Mutations in a nanobody against a Sulfodiicoccus acidiphilus calcium binding protein

The target is the calcium binding protein SSO6904 domain-containing protein from Sulfodiicoccus acidiphilus, possibly a single domain of it.

Target sequence: MMEDPDFKELRKFKGKVDVKGVESILQEVVSEIEMGSSVTNALIYVYSLHYSEVRSYRELFNVITKLMEKFAGKLGADNVANLIRDSLK

Starting nanobody, numbered sequentially along the chain: QVQLVESGGGLVQPGGSLRLSCAASRSVELFKFVGWYRQAPGKERESVASHFIGEPPRYADSVKGRFTISRDNAKNTVYLQMNSLKPEDTAVYYCTTWDSELGELSWGQGTQVTVSS

Here is the predicted structure of the unmutated complex.
């Protein structure tokens, strides 16, 4: 994951986003996956609940979507979420 | 990019019915997700109904038994049937779908529903 171009792209957003707000959304996605939703359906559902924030950071959430779909199955969704959060800090 | 246009809103008395329509620029049978959301003045946007293909629809507790989400593939349209309307249902209603090519939600401009005597 650390060598993935989409993960490296997260650097563009460091210092430019509400990291606590993004972390909260990512925790909701992880919770939906843990309750049995597919990764893609969890992302869709949670994004639909957070219209204003997801829209405000559209490019960031497009990158988050790519990373979750590529790595959540391999690394676990919680681990991917933590790596994304730490990269944005 | 998927384009969505809501219609069918209006003024209706309490206890009345409306059917909202959401016309799509692409085939609705291919939408893995469709949703209806509403926003009343001074409140946050809230989910009303959502449907993932192959799963039962989900509804907010405040509308269960009164509202039904559905799709009409022949008309390329998503519907929200709203029965037994109450003043608290007054809001702008939006439809949304997942645009799999862009990896993001697409939203319509909304349609106003007003439930008042």
């Amino acid at each position: 994951m650390m060598e993935d171009p989409d993960f490296k792209e997260l650097r563009k957003f460091k210092g430019k986003v509400d990291v606590k707000g993004v972390e909260s959304i990512l925790q909701e996605v992880v919770s939906e996956i843990e309750m049995g939703s597919s990764v893609t359906n969890a992302l869709i559902y949670v994004y639909s609940l957070h219209y204003s924030e997801v829209r405000s950071y559209r490019e960031l959430f497009n990158v988050i979507t790519k990373l979750m779909e590529k790595f959540a199955g391999k690394l676990g969704a919680d681990n991917v979420a933590n790596l994304i959060r730490d990269s944005l800090k | 990019q998927v384009q969505l246009v809501e219609s069918g809103g209006g003024l209706v008395q309490p206890g009345g019915s409306l059917r909202l329509s959401c016309a799509a620029s692409r085939s609705v049978e291919l939408f893995k997700f469709v949703g209806w959301y509403r926003q009343a003045p001074g409140k946050e946007r809230e989910s009303v109904a959502s449907h993932f293909i192959g799963e039962p629809p989900r509804y907010a507790d405040s509308v269960k038994g009164r509202f039904t989400i559905s799709r009409d593939n022949a008309k390329n349209t998503v519907y929200l049937q709203m029965n037994s309307l109450k003043p608290e249902d007054t809001a702008v209603y939006y439809c949304t779908t997942w645009d799999s090519e862009l990896g993001e939600l697409s939203w319509g401009q909304g349609t106003q529903v007003t439930v008042s005597s």

Every structure and binding outcome here is a computational prediction rather than a measurement.

1. After Trp98Asn in CDR3, the binder is predicted to hold the target far more loosely than the starting design, our first template. Trp98 rests against the target's Ile44, Tyr47 and Thr65, whereas the variant cannot be placed reliably. A small polar amide probably cannot cover the largely nonpolar patch that the indole spans.

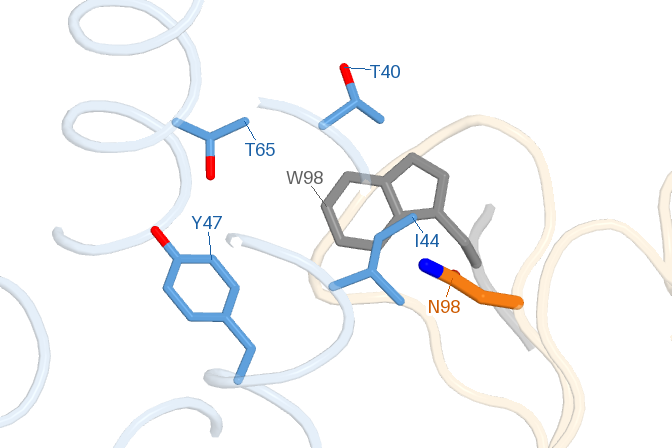
Trp98Asn near the target's Ile44, Tyr47 and Thr65, with the old side chain in gray, the new one in orange and target residues in blue. These views use one predicted model apiece and draw its polar contacts as dashes; the description keeps to bonds found in a majority of the models.

2. Next to the template, the variant with Glu55Gly in CDR2 and Trp98Tyr is predicted to bind far worse. No dependable pose emerges. Glu55 only grazes the target's Asn41, so suspicion falls on the smaller ring at 98, although glycine could also loosen CDR2.

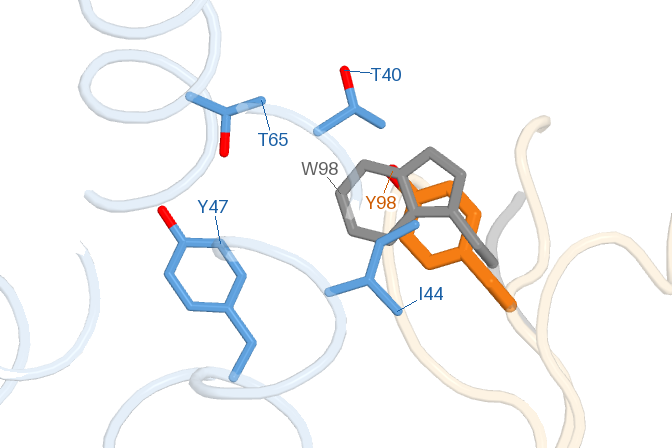
Trp98Tyr near the target's Ile44, Tyr47 and Thr65.

3. Swapped into the template, Glu55Leu and the CDR3 mutation Glu104Ile impair predicted binding. The binder's Glu104 forms a salt bridge with the target's Arg58 and a hydrogen bond with its Asn62, neither of which an isoleucine side chain can make. With the new pose uncertain and two mutations present, the cause is not settled.

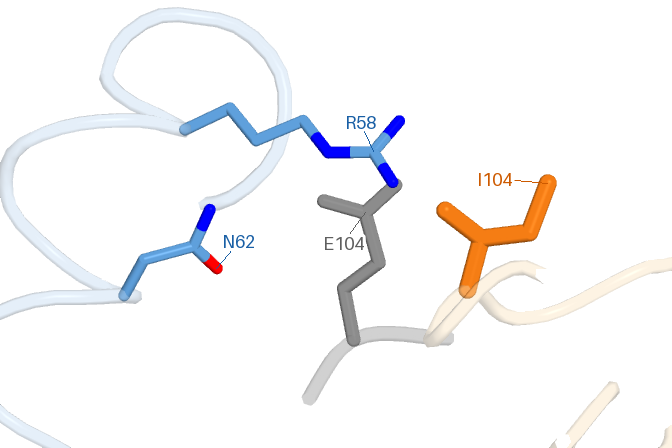
Glu104Ile near the target's Arg58 and Asn62.

4. After Glu104Gly alone, the modelled binder holds on more loosely than the template. Glycine makes no lasting contact, so the links to the target's Arg58 and Asn62 vanish. A new hydrogen bond from the binder's Glu55 to the target's Asn41 does not make up for them. Position 104 seems to need its carboxylate.

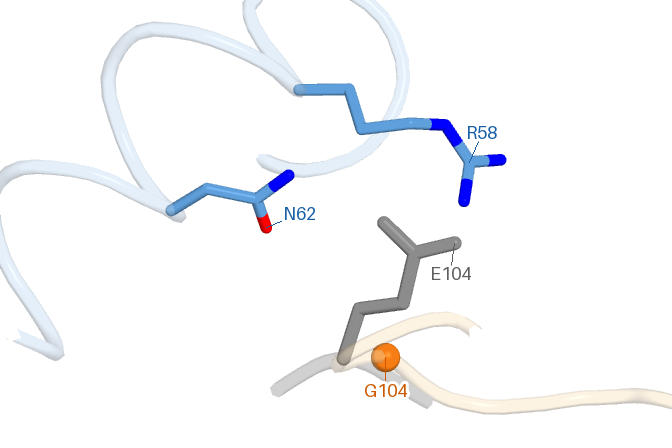
Glu104Gly near the target's Arg58 and Asn62.

5. Next to the template, the CDR1 variant Phe33Tyr is expected to bind about equally well. Either ring lies against the target's Ile44, and the hydroxyl finds no partner. The binder's Lys32 loses touch with Ile44 at no evident cost. The template keeps Phe33.

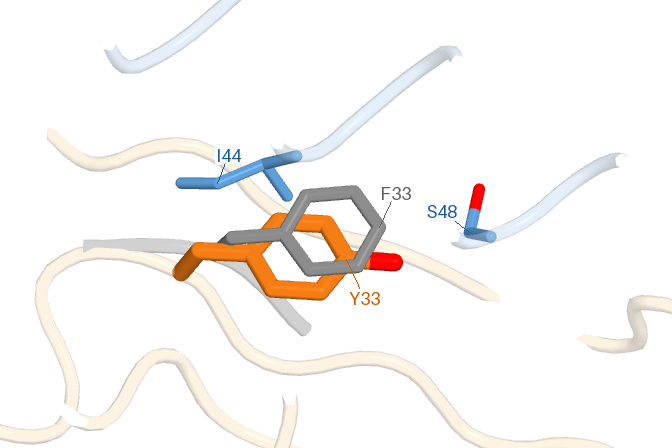
Phe33Tyr near the target's Ile44 and Ser48.

6. Introducing Phe33Gly severely impairs predicted binding. The ring that meets the target's Ile44 is gone, and the variant has no trustworthy pose. Glycine likely leaves a gap over this hydrophobic residue and may also make CDR1 less rigid.

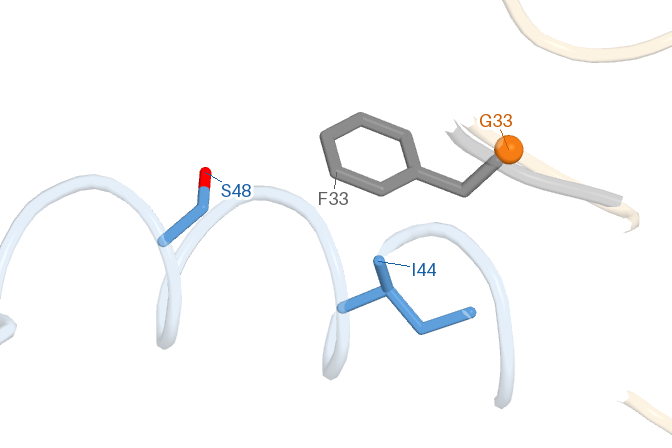
Phe33Gly near the target's Ile44 and Ser48, with the variant overlaid on the earlier design's pose.

7. After Gly103Arg in CDR3, the binder is predicted to grip the target more tightly than the template does. Glycine only brushes the target's Asn62 and Thr65. Arginine lies along Thr65 and Lys66 and forms a salt bridge with Glu69, while the binder's Leu102 gains a backbone hydrogen bond to Asn62. The added reach apparently outweighs having a positive charge near Lys66. This variant becomes the template.

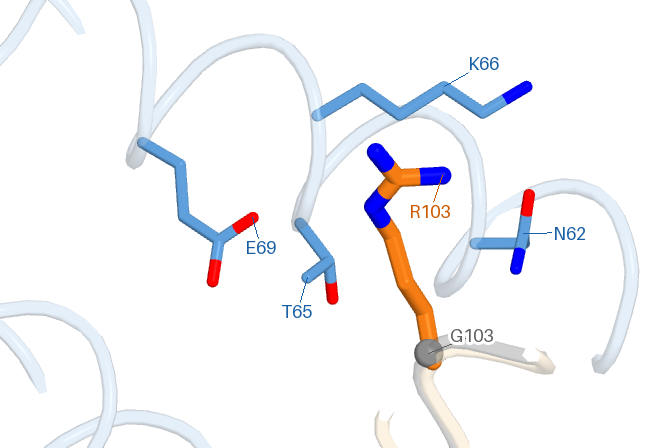
Gly103Arg near the target's Asn62, Thr65, Lys66 and Glu69.

8. Next to the new template, the CDR3 variant Leu105Phe binds about equally well in the model. Leucine touches the target's Tyr47 and Ser48, and phenylalanine adds Ile44 and Tyr51. The binder's Glu55 also bonds to Asn41. However, its Arg45, Trp98 and Leu102 let go of the target's Tyr51, Thr65 and Asn62, respectively. Gains and losses may cancel, and Leu105 stays.

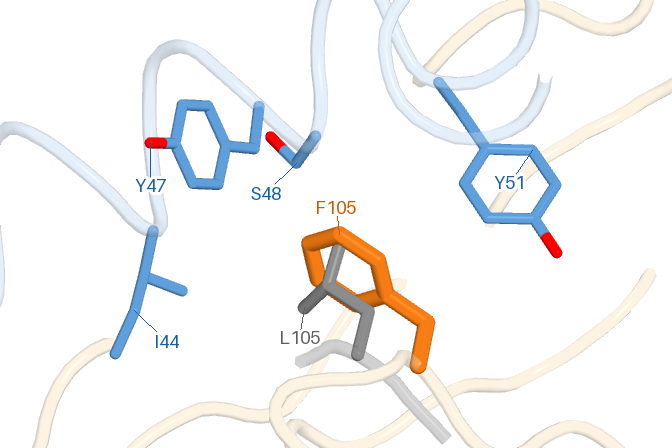
Leu105Phe near the target's Ile44, Tyr47, Ser48 and Tyr51.

9. Swapped in together, Phe33Leu, Phe52Trp and Arg103Val sharply reduce predicted binding. No reliable pose remains. In the template, Phe33 meets the target's Ile44, the CDR2 residue Phe52 covers Asn41, Ile44 and Tyr45, and Arg103 reaches Glu69. Tryptophan might crowd its site and valine cannot form a salt bridge, but the effects cannot be separated.

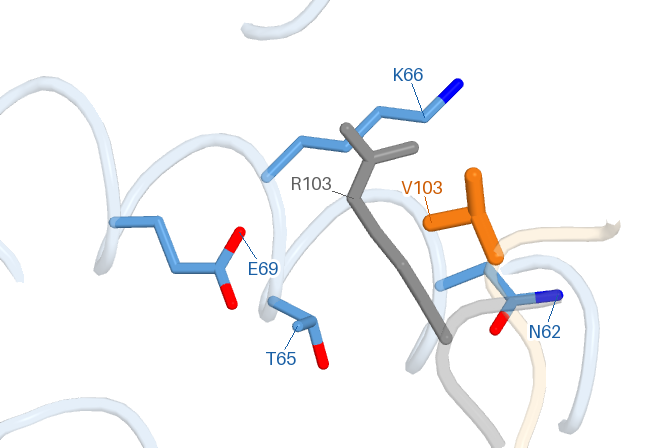
Arg103Val near the target's Thr65, Lys66 and Glu69.

10. After Phe33Leu alone, the binder is expected to hold on more loosely than the template. Leucine still touches the target's Ile44, but the pose shifts. The binder gains contacts with the target's Ser37 and Asn41, while its Trp98 leaves Thr65 and its Leu102 loses the bond to Asn62. Since tyrosine is tolerated and glycine is not, a flat ring at 33 may help seat the binder.

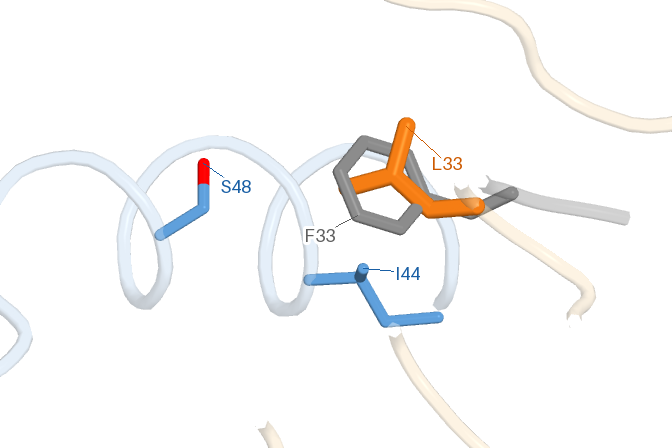
Phe33Leu near the target's Ile44 and Ser48.

11. Next to the template, the variant with Phe52Leu and Leu105Arg is predicted to bind far worse. Its placement is uncertain. Leucine at 52 at least stays hydrophobic, whereas arginine brings a charge to where Leu105 lies against the target's Tyr47 and Ser48. Burying that charge is a plausible cause, though it is not tested alone.

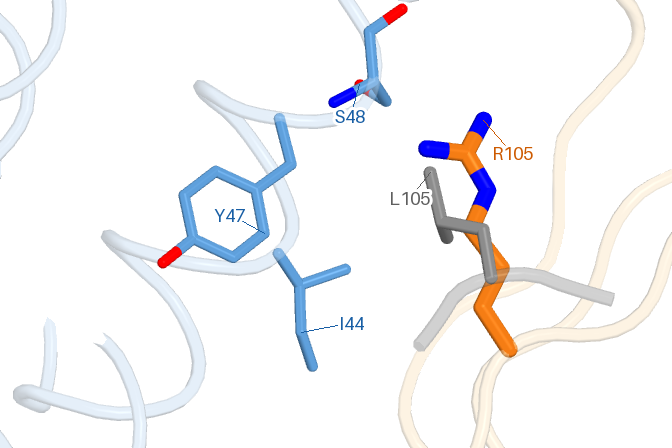
Leu105Arg near the target's Ile44, Tyr47 and Ser48, with the variant overlaid on the earlier design's pose.

12. Made together in CDR3, Trp98Tyr, Leu102Gly and Leu105Val greatly impair modelled binding. Tyr98 keeps the target's Ile44 but loses Tyr47 and Thr65, Gly102 lacks the bond to Asn62, and Val105 only skims the surface. The binder's Arg103 also slips off Thr65 and Lys66. Shrinking three side chains seems to leave the loop too little to pack with.

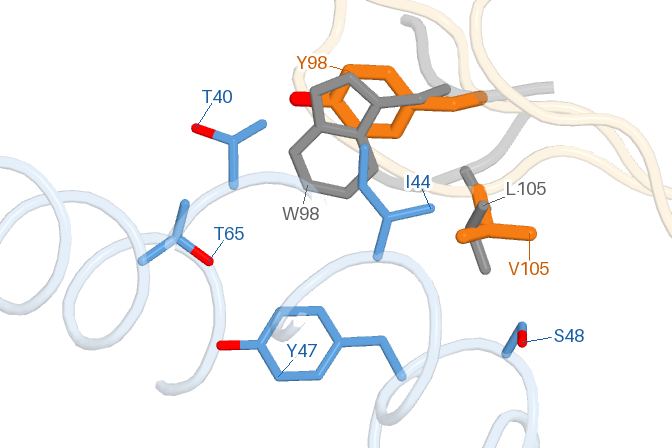
Trp98Tyr and Leu105Val near the target's Ile44, Tyr47, Ser48 and Thr65.

13. After the CDR1 mutation Lys32Asn together with Leu105Phe, the binder is predicted to hold the target more tightly than the template does. Asn32 hydrogen bonds to the target's Asn41, as lysine does in the template, but no longer touches Ile44. Phe105 repeats the gains and losses of variant 8, and the binder's framework Trp107 now hydrogen bonds to the target's Tyr51. Since Leu105Phe alone is neutral, the benefit appears to need Asn32, perhaps because a short neutral amide fits better beside Asn41. Both mutations enter the template.

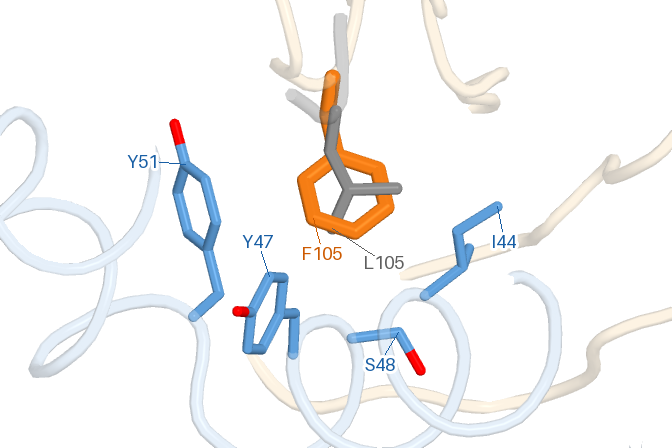
Leu105Phe near the target's Ile44, Tyr47, Ser48 and Tyr51.

14. Next to this template, the variant with Glu29Ser, Phe31Leu and Arg103Tyr is predicted to bind better. Tyr103 gives up the salt bridge to the target's Glu69 but lies across Asn62, Thr65 and Lys66, without putting a positive charge near that lysine. CDR1 positions 29 and 31 make no lasting target contact before or after, though they could affect loop shape. No single mutation can be credited, and all three are carried forward.

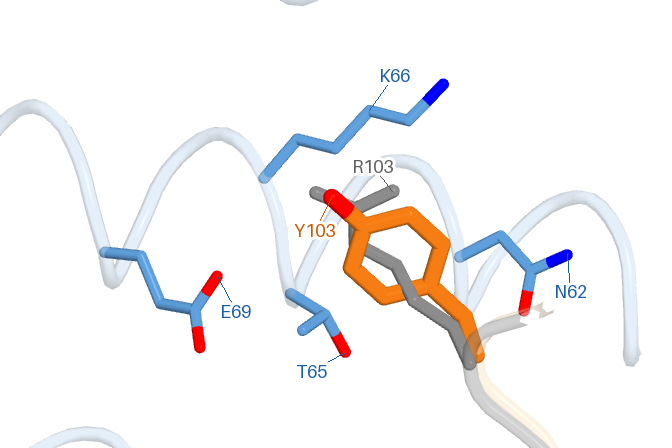
Arg103Tyr near the target's Asn62, Thr65, Lys66 and Glu69.

15. Swapped into the template, Glu55Leu, Arg58Val and Glu104Leu badly impair predicted binding. In CDR2, Leu55 loses the hydrogen bond to the target's Asn41. Val58 loses the salt bridge to the target's Glu32, the hydrogen bond to Ser37 and the contact with Tyr45. Leu104 lies against the target's Tyr47, Arg58 and Phe61 but cannot pair with the arginine's charge, and the pose shifts. Added hydrophobic contact seems a poor substitute for these polar anchors.

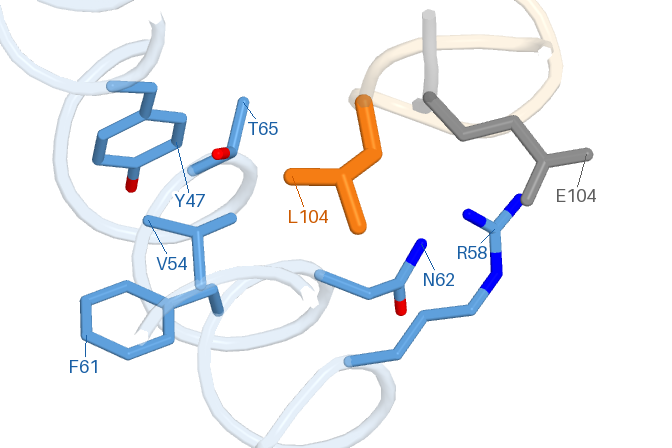
Glu104Leu near the target's Tyr47, Arg58 and Phe61.

16. After Phe52Leu and Tyr103Val, the modelled binder holds on about as tightly as the template. Leu52 still covers the target's Asn41, Ile44 and Tyr45, while Val103 touches only Asn62. New contacts may compensate, including the binder's Phe33 with the target's Ser48 and a backbone hydrogen bond from its Ile53 to Asn41. The binder's Trp107 loses its hydrogen bond to Tyr51. Neither mutation is kept.

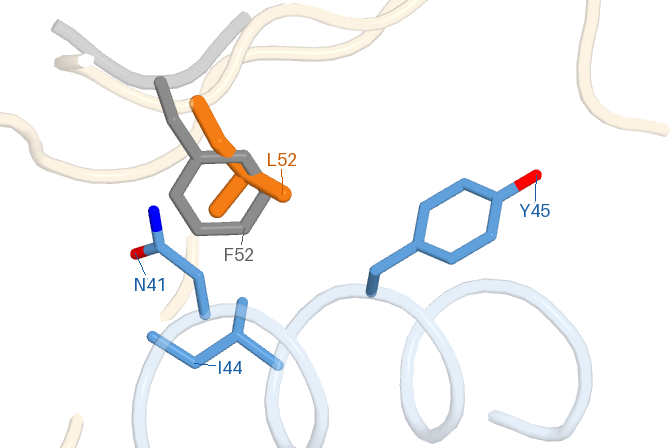
Phe52Leu near the target's Asn41, Ile44 and Tyr45.

17. Next to the template, the variant with Asn32Gln and Phe52Leu is expected to bind about equally well. Gln32 preserves the hydrogen bond to the target's Asn41 and also reaches Ile44, while Leu52 keeps the same partners as phenylalanine. Either amide seems acceptable at 32. The repeated tolerance of Leu52 also points toward Arg105 as the problem in variant 11. The template is unchanged.

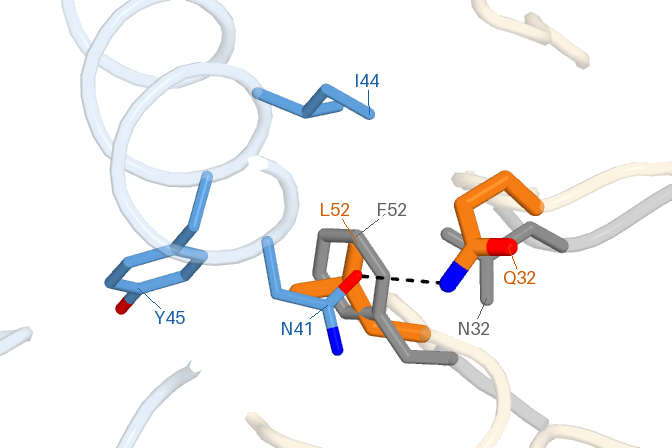
Asn32Gln and Phe52Leu near the target's Asn41, Ile44 and Tyr45.

18. Swapped into the template, the reversion Phe105Leu impairs predicted binding. Leucine retains the target's Ser48 and Tyr51 but misses Ile44 and Tyr47. The binder's Tyr37, Tyr103 and Trp107 also lose interactions, despite a few gains elsewhere. The ring that makes no difference in variant 8 matters here, so its value apparently depends on the other mutations present.

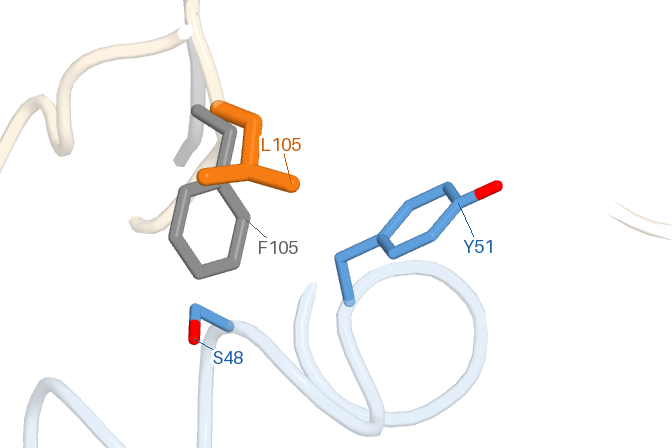
Phe105Leu near the target's Ser48 and Tyr51, with the old binder overlaid on the new pose.

19. After Phe52Leu, Leu102Pro and Tyr103Gln, the binder is predicted to hold on more loosely than the template. Leu52 keeps its partners, Pro102 loses a faint contact with the target's Asn62, and Gln103 touches Asn62 and Thr65 but not Lys66. These small changes do not readily explain the result, since variant 16 tolerates even less contact at 103. Proline may distort CDR3. The template stays as it is.

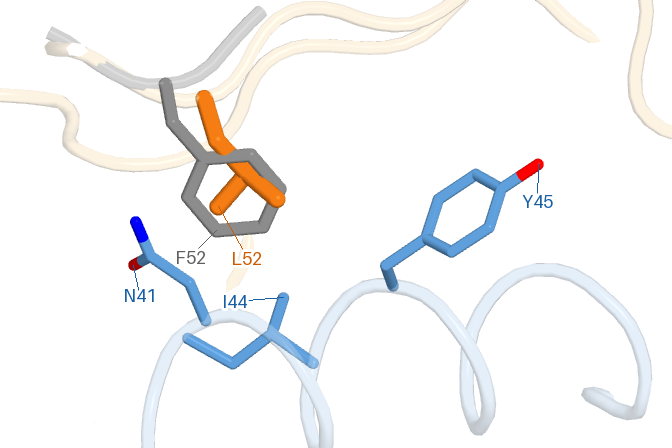
Phe52Leu near the target's Asn41, Ile44 and Tyr45.

The best design is variant 14, which differs from the start by Glu29Ser, Phe31Leu, Lys32Asn, Gly103Tyr and Leu105Phe. It is predicted to bind far better than the starting nanobody, with a confidently modelled interface.

Final sequence: QVQLVESGGGLVQPGGSLRLSCAASRSVSLLNFVGWYRQAPGKERESVASHFIGEPPRYADSVKGRFTISRDNAKNTVYLQMNSLKPEDTAVYYCTTWDSELYEFSWGQGTQVTVSS

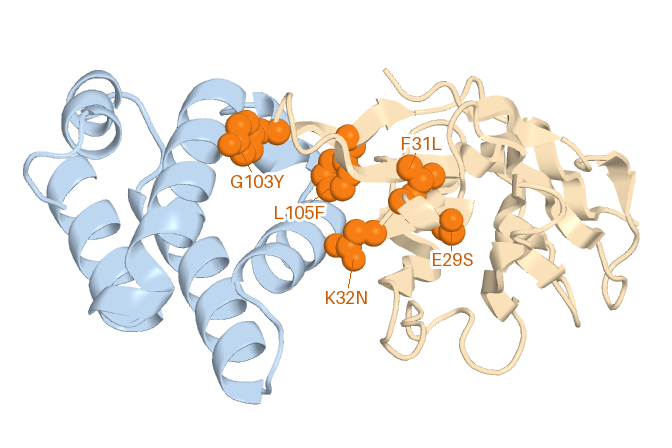
The whole final complex, with the target in pale blue, the binder in pale orange and the side chains that differ from the start as orange spheres.

For this target, the predictions favor large hydrophobic side chains over the helical surface formed by Ile44, Tyr45, Tyr47, Ser48 and Tyr51. On the binder, that means tryptophan at 98, an aromatic ring at 33, and phenylalanine at 105 once the other final mutations are present. Position 52 accepts phenylalanine or leucine. The framework residues Tyr37 and Trp107, never mutated here, meet the target's Ser48 and Tyr51.

Around this core, the predictions favor matched polar partners. The binder's Glu104 pairs with the target's Arg58, and the binder's Arg58 with the target's Glu32, although that arginine is never changed alone. An amide at binder position 32 hydrogen bonds to the target's Asn41, as does the binder's Glu55. Position 103 is more permissive: arginine improves on glycine, and the best design lays tyrosine across the target's Asn62, Thr65 and Lys66.

The predictions argue against shrinking binder residues 33, 98 or 105 and against removing the charge at 104. Arginine at 105, proline at 102 and tryptophan at 52 also look risky, though each is seen only alongside other mutations.